Q: How does a binder hold on to a surface where exposed hydrophobic side chains lie among charged and polar ones? That is the problem at this site on a DUF192 domain-containing protein from Chloroflexota.

The target sequence is: MMKRVLVGNSSRPGRALIQAKFCRSFFCQLRGLTFRRSLPEDEGLLLVQRGDSKIDSSIHMLFVWIPLGVVWINSRNEVVDTRLALPWRPVYVPRQPAKYVLEIHPSRLVEFCKGDRVSIDEARLV

The starting minibinder, 86 residues long, is: NVFDIARRYADELLKLKATGKPDSEPQLQSIFMDYKREIIDYVNSKMSGLSKAKRGFIFALFLDTMKAFSYVLFKPEIEALDDKNN

A model of the two together, with the target as the first chain:
Amino acid sequence: MMKRVLVGNSSRPGRALIQAKFCRSFFCQLRGLTFRRSLPEDEGLLLVQRGDSKIDSSIHMLFVWIPLGVVWINSRNEVVDTRLALPWRPVYVPRQPAKYVLEIHPSRLVEFCKGDRVSIDEARLV
Amino acid sequence: NVFDIARRYADELLKLKATGKPDSEPQLQSIFMDYKREIIDYVNSKMSGLSKAKRGFIFALFLDTMKAFSYVLFKPEIEALDDKNN
């Protein structure tokens, strides 16, 4: 059974929550969203590090075929950076240290701005 | 140089893959963390003339490239675990 979390923007309530795979294990983080042809607007991936770091929260788009909205969130659940990540770029490093990296459909990226507070809550079992 | 460290990492992963062990995640993670430390030490000692920002980018580039290589090599094992957790 895969752990999922609901991610929302507490600073801008009223939007549909994102059901994100809770991705802490080494193998989960290696896989990421590689080889995906699409990502539903209500789904995402939440990469979880031990603590705030620029290097550990960096990502690559190698073998990722679709663009992704990327939201970096620190250990205080605050957005510290956002980027539209393109499939051919080898690495993206956030401008500030982050513990979480939320990967979502590009159309949802505008819902998150630097300084926003996010909510990350355990989802019901699937 | 740092490329030599990355090549040794690749060699260690190929050796691990050749063992055929069904649960390679802890061993792969241990090898990755050892080589991550070695890259950090190399860059900090041998590239100390570069800014902290430039050294950080070099760390991220090599570590994320190592992750991509590791995924490709261990894809069957990773996919099998993900199927079990679905």

A: It has to cover the greasy groups while leaving polar ones a partner or access to water. Binder helix 2 meets target F26, F27 and D56. Helix 3 runs past target F27 to F35, I55 to F63, and V91. All the structures and outcomes here are predictions from modelling, with no experiment behind them.

Q: What happens with L28F in binder helix 2 and E79W in helix 3?

A: Predicted affinity decreases sharply. In the starting baseline, binder L28 rests on target F26 and F27, and E79 forms a salt bridge with target R31. The mutant has no reliable bound structure. Trading that charge pair for a bulky indole may hurt, but the swaps are not separated.

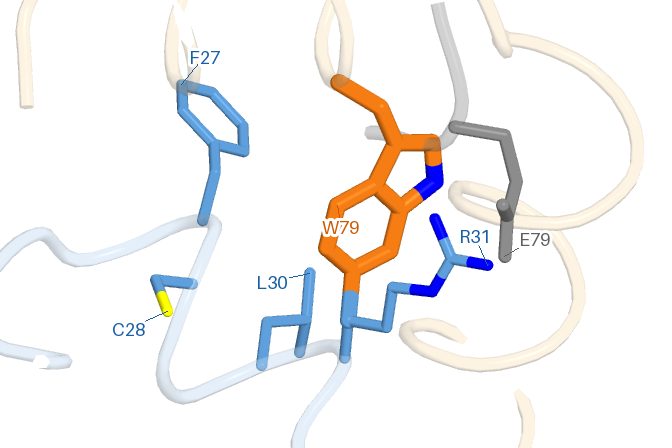
Binder swap E79W, with the old side chain gray, the new one orange, and target F27, C28, L30 and R31 blue. Throughout, dashed lines are the polar contacts of just the one model drawn; a bond that most other predictions lack is treated as absent in the text.

Q: And L28V with D64V, in helix 3?

A: The prediction is about level, so the baseline stays. V28 still touches target F26 and F27. V64 keeps target H60 and V91 but loses I59 and the aspartate's hydrogen bond to S58, suggesting that this bond is dispensable.

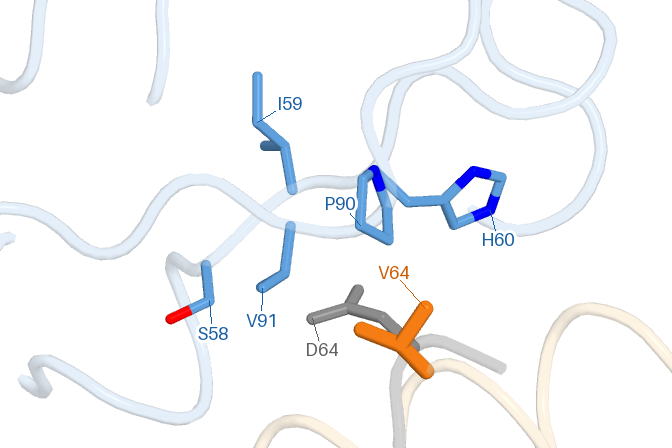
Binder swap D64V beside target S58, I59, H60 and V91.

Q: What about E79D alone?

A: It comes out ahead in the prediction and becomes the baseline. Both acids pair with target R31, so the contacts do not explain the gain. Aspartate is one methylene shorter and may give up less freedom on binding.

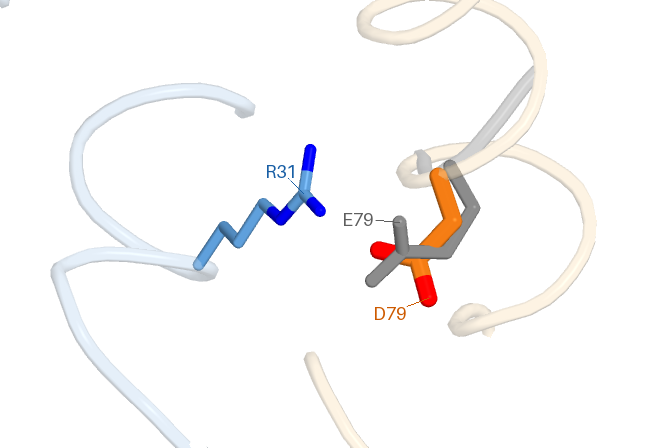
Binder swap E79D beside target R31.

Q: How do D64M and K75L, both in helix 3, fare?

A: They are expected to reduce affinity and are not kept. M64 touches target H60 and V91 but loses S58 and I59, while L75 lacks the lysine's steady contact with target F35. Binder A68 and S70 lose their packing too. Either swap could be responsible.

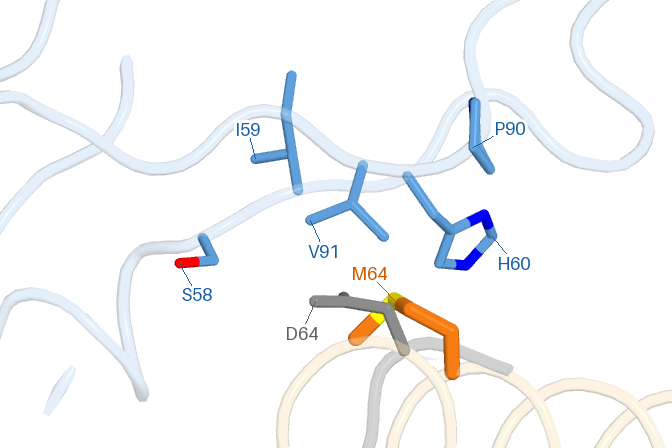
Binder swap D64M near target S58, I59, H60 and V91.

Q: What does D64S do?

A: Predicted affinity is essentially unchanged, and D64 stays. Serine retains only target H60, giving up I59, V91 and the bond to S58. Perhaps the aspartate's contacts only just repay the cost of stripping water from its charge.

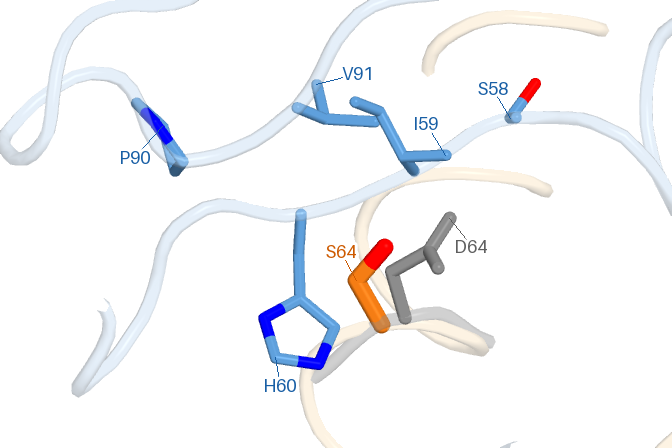
Binder swap D64S with target S58, I59, H60 and V91.

Q: Suppose helix 3 takes Y71R and D79P?

A: That mutant falls far behind in the prediction. Binder Y71 normally lies against target L30, R31, T34 and F35, and D79 pairs with target R31. The mutant cannot be placed with confidence. Arginine might repel target R31, while proline removes the acid and could distort the helix.

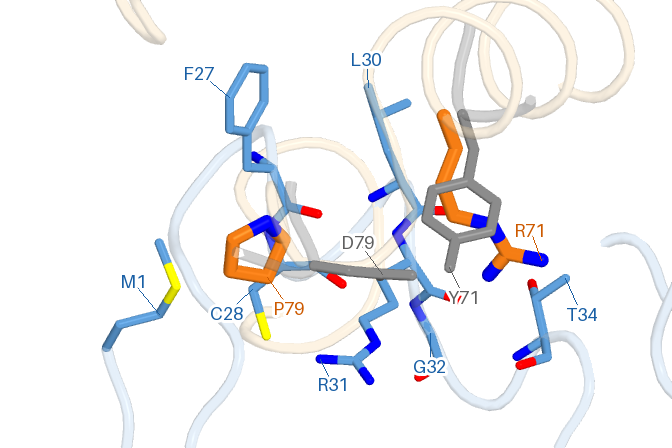
Binder swaps Y71R and D79P, overlaid on the baseline pose near target L30, R31 and T34.

Q: What about L61H with K75I, in the same helix?

A: A large loss of affinity is predicted. In the baseline, L61 grazes target P90 and V91, and K75 leans on target F35. No dependable complex emerges for the mutant. A polar histidine may suit that nonpolar spot poorly, or branched isoleucine may fail to replace the flexible lysine.

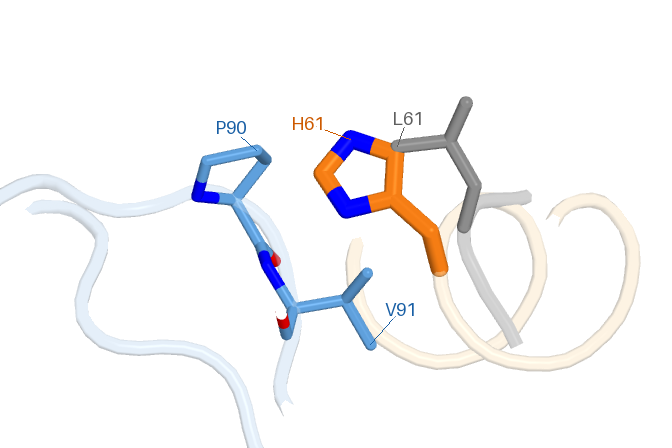
Binder swap L61H, overlaid on the baseline pose beside target P90 and V91.

Q: And K36T in helix 2 with L81Y in helix 3?

A: Predicted affinity holds steady, and neither is carried forward. T36 loses the salt bridge to target D56, while Y81 covers target F27 as leucine does. The bridge may be worth little, unless the tyrosine offsets its loss.

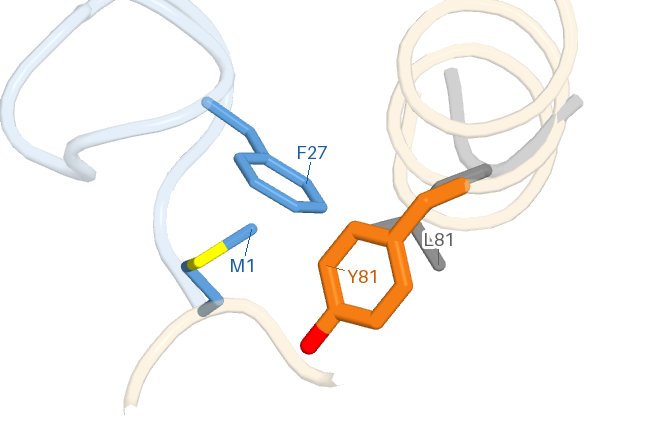
Binder swap L81Y next to target M1 and F27.

Q: What comes of K67F, in helix 3?

A: It is expected to reduce affinity greatly. F67 keeps the lysine's contact with target L30 and adds H60, but the binder shifts. Binder I40 and A60 take over target I55 and V91 from binder F59 and F57, and D64 loses its bond to target S58. The ring seems to fit only by displacing the wider interface.

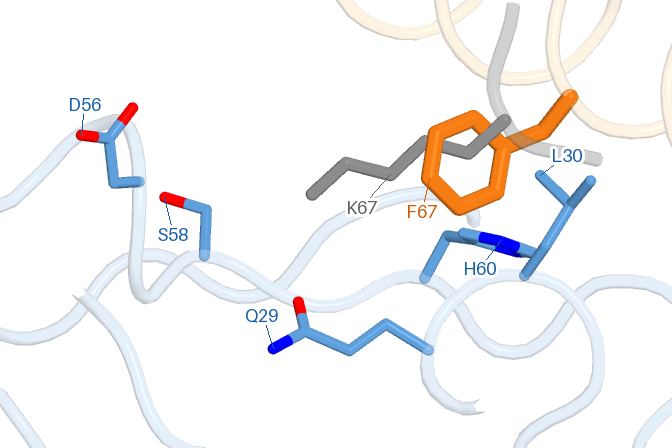
Binder swap K67F among target L30, D56, S58 and H60.

Q: How about F32M in helix 2 with I78L in helix 3?

A: The pair comes out far behind in the prediction. Baseline F32 sits against target F26, and I78 against target F27 and L30. The mutant has no trustworthy placement. Both swaps preserve hydrophobicity, so shape probably matters at one or both positions.

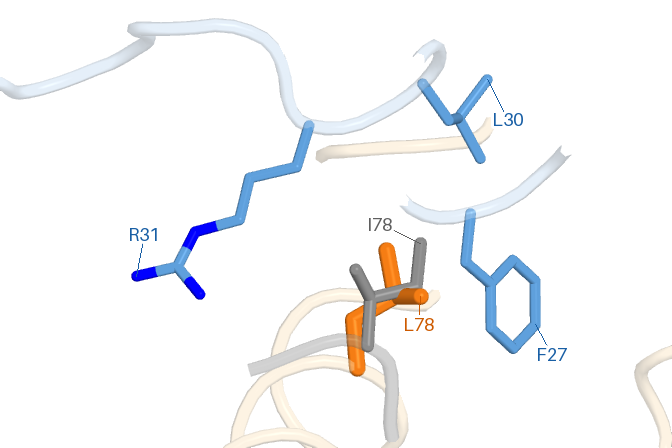
Binder swap I78L beside target F27, L30 and R31.

Q: What does D64N do?

A: Predicted affinity increases, and N64 joins D79 in the baseline. Asparagine keeps the hydrogen bond to target S58 and the packing against I59 and H60. It loses target V91 but adds a hydrogen bond to the H60 backbone. A neutral amide can donate hydrogen bonds, unlike a carboxylate, and is easier to bury, which plausibly explains the gain.

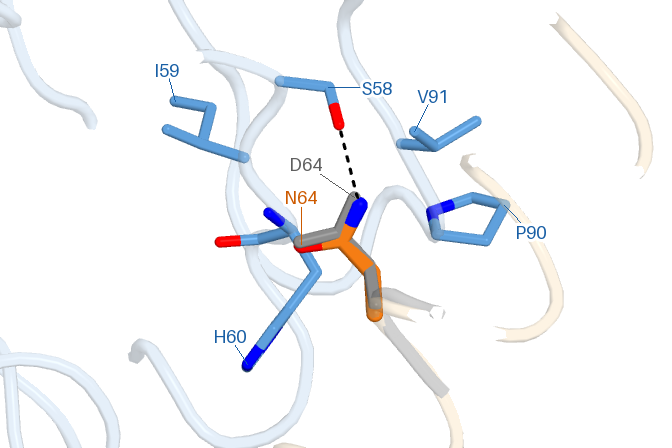
Binder swap D64N with target S58, I59 and H60.

Q: And K75Y on its own?

A: Predicted affinity decreases steeply. The lysine lies against target F35, whereas the tyrosine mutant has no convincing bound arrangement. A ring might seem a natural partner for phenylalanine, but this position may need lysine's slender chain or its charge.

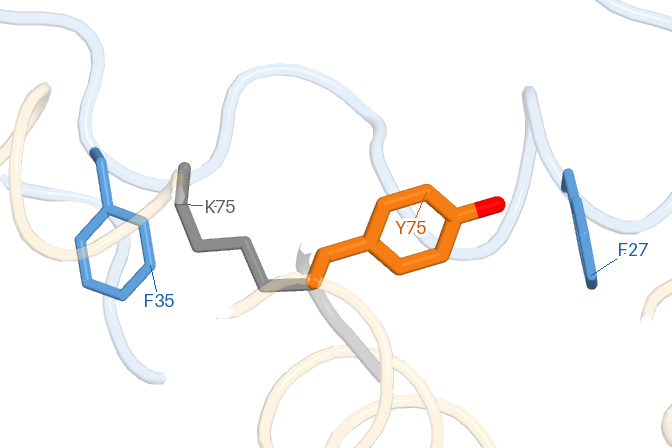
Binder swap K75Y, overlaid on the baseline pose near target F27 and F35.

Q: What about Y71L?

A: The prediction hardly moves, so Y71 stays. Leucine keeps target T34 but loses L30, R31 and F35, and binder D83 loses a salt bridge to target R31. The contacts do not explain why this costs so little.

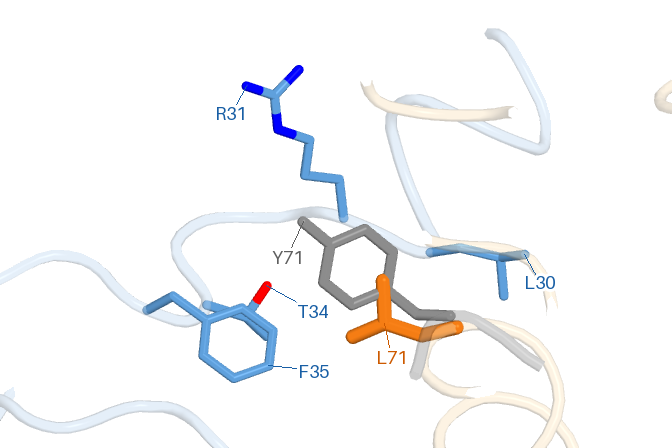
Binder swap Y71L among target L30, R31, T34 and F35.

Q: How does L28M with K75L compare?

A: It is expected to reduce affinity substantially. Yet M28 still meets target F26 and F27, and here L75 still meets target F35, so the contacts offer no explanation. Every mutant that replaces binder K75 falls behind, which casts suspicion on K75L without clearing L28M.

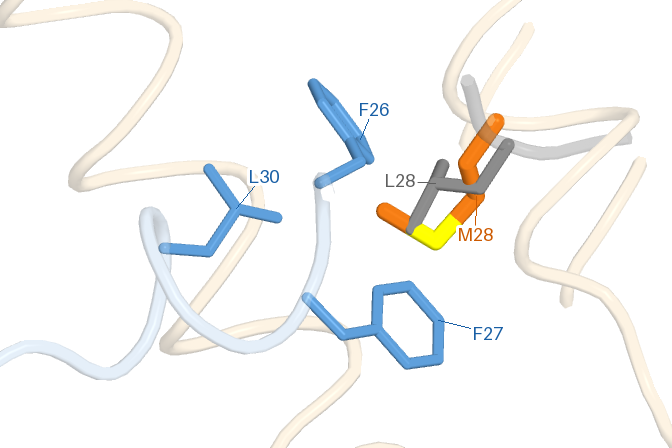
Binder swap L28M beside target F26, F27 and L30.

Q: What happens with F59I in helix 3 and D82A in the loop after it?

A: Together they are expected to enhance affinity, and both enter the baseline. Binder I59 keeps the phenylalanine's contact with target I55. A82 still touches target R31 but gives up salt bridges to K21 and R31. Meanwhile binder L61 settles against target P90 and V91. The smaller side chains may let the helix sit better, though neither can take the credit alone.

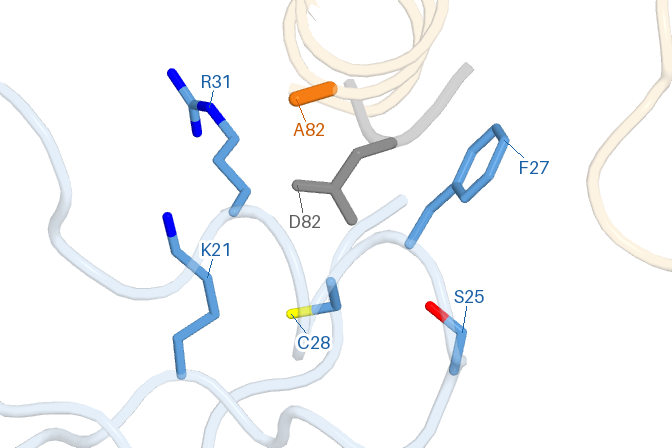
Binder swap D82A near target K21, F27, C28 and R31.

Q: And L28F with F57W, in helix 3?

A: Predicted affinity stays about the same, and so the baseline stands. F28 covers target F26 and F27 as leucine does, W57 keeps target V91, and binder D83 gains a salt bridge to target K21. Since F28 is tolerated here, E79W looks the likelier cause of the earlier loss, although the backgrounds differ.

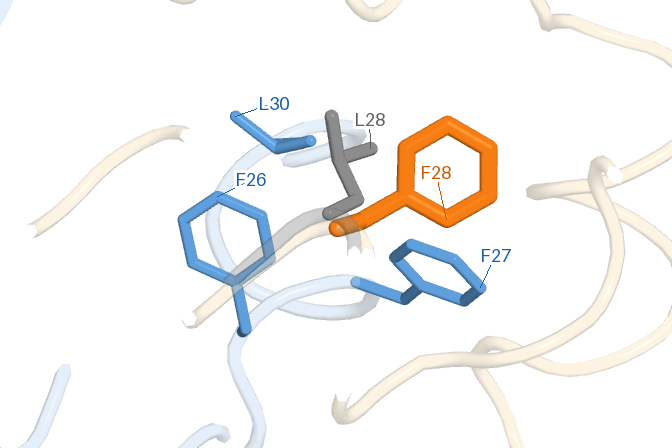
Binder swap L28F with target F26, F27 and L30.

Q: What about N64Y with A82F?

A: This mutant lands far behind in the prediction. Y64 touches target H60, L62, P90 and V91 but loses the hydrogen bonds to S58 and the H60 backbone. F82 extends from target R31 to M2, F27 and C28, while binder F57 and A68 lose contacts. Small residues at binder position 64 manage without those bonds, so excess bulk at either site may contribute.

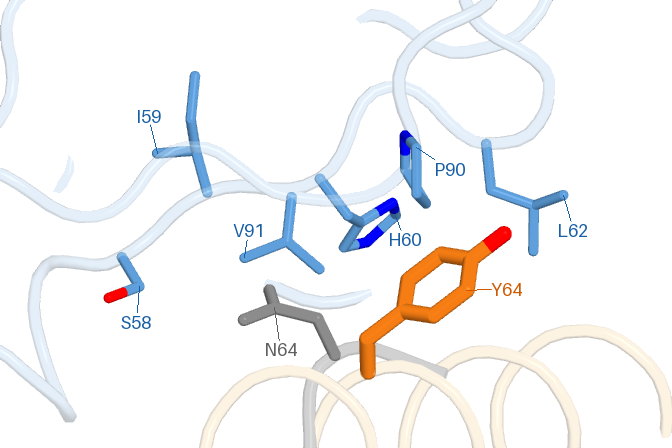
Binder swap N64Y among target S58, H60, L62, P90 and V91.

Q: How do D23V, in a binder loop, and G56I, in helix 3, fare?

A: They come out ahead in the prediction and are both kept. G56 only brushes target I55, whereas I56 rests against target K54. V23 lightly touches target F27, where the aspartate has no lasting contact. Binder D83 also pairs with target K21, and binder N86 meets target C23 and bonds to the R24 backbone. Added packing or a steadier helix without glycine could help, but the swaps' shares are unknown.

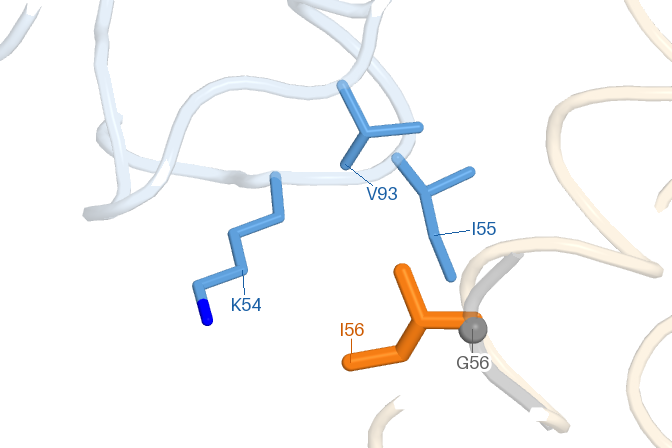
Binder swap G56I beside target K54, I55 and V93.

Q: Which design is best overall?

A: The one carrying D23V, G56I, F59I, D64N, E79D and D82A. Its predicted affinity is far above that of the start, and its interface is modelled with confidence.

Its sequence is: NVFDIARRYADELLKLKATGKPVSEPQLQSIFMDYKREIIDYVNSKMSGLSKAKRIFIIALFLNTMKAFSYVLFKPEIDALADKNN

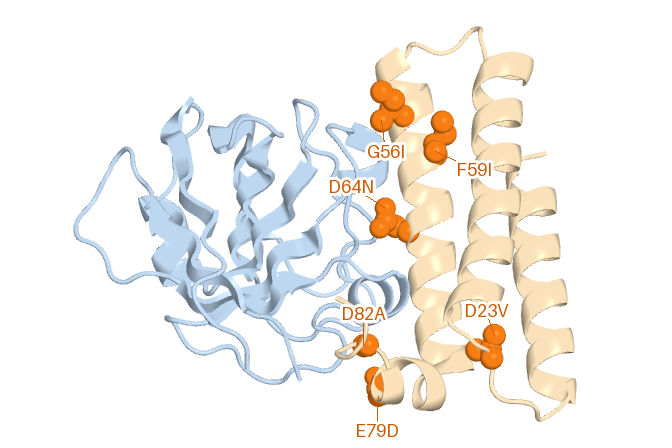
The whole final complex, with the target pale blue, the binder pale orange, and side chains that differ from the start as orange spheres.

Q: So what does this target want from a binder?

A: The predictions favor well-fitted hydrophobic cover for target F26, F27 and L30, supplied by binder L28, F32, I78 and L81. Binder I56 and I59 cover target K54 and I55, and binder F57 and L61 cover the patch around target V91. At binder position 64 they favor asparagine, a neutral partner for target S58 and the H60 backbone. Lysine is preferred at 67 and 75, lying against target L30 and F35, while 71 accepts tyrosine or leucine.

Near target R31, they favor aspartate at binder 79 and, alongside F59I, alanine at 82, although in the final model it is binder D83 that makes the salt bridge. They argue against aromatic rings at 67 and 75 and, less certainly because the swaps are paired, against bulk at 64 or 82 and tryptophan or proline at 79. Throughout, fit appears to matter more than how much of the target a side chain touches.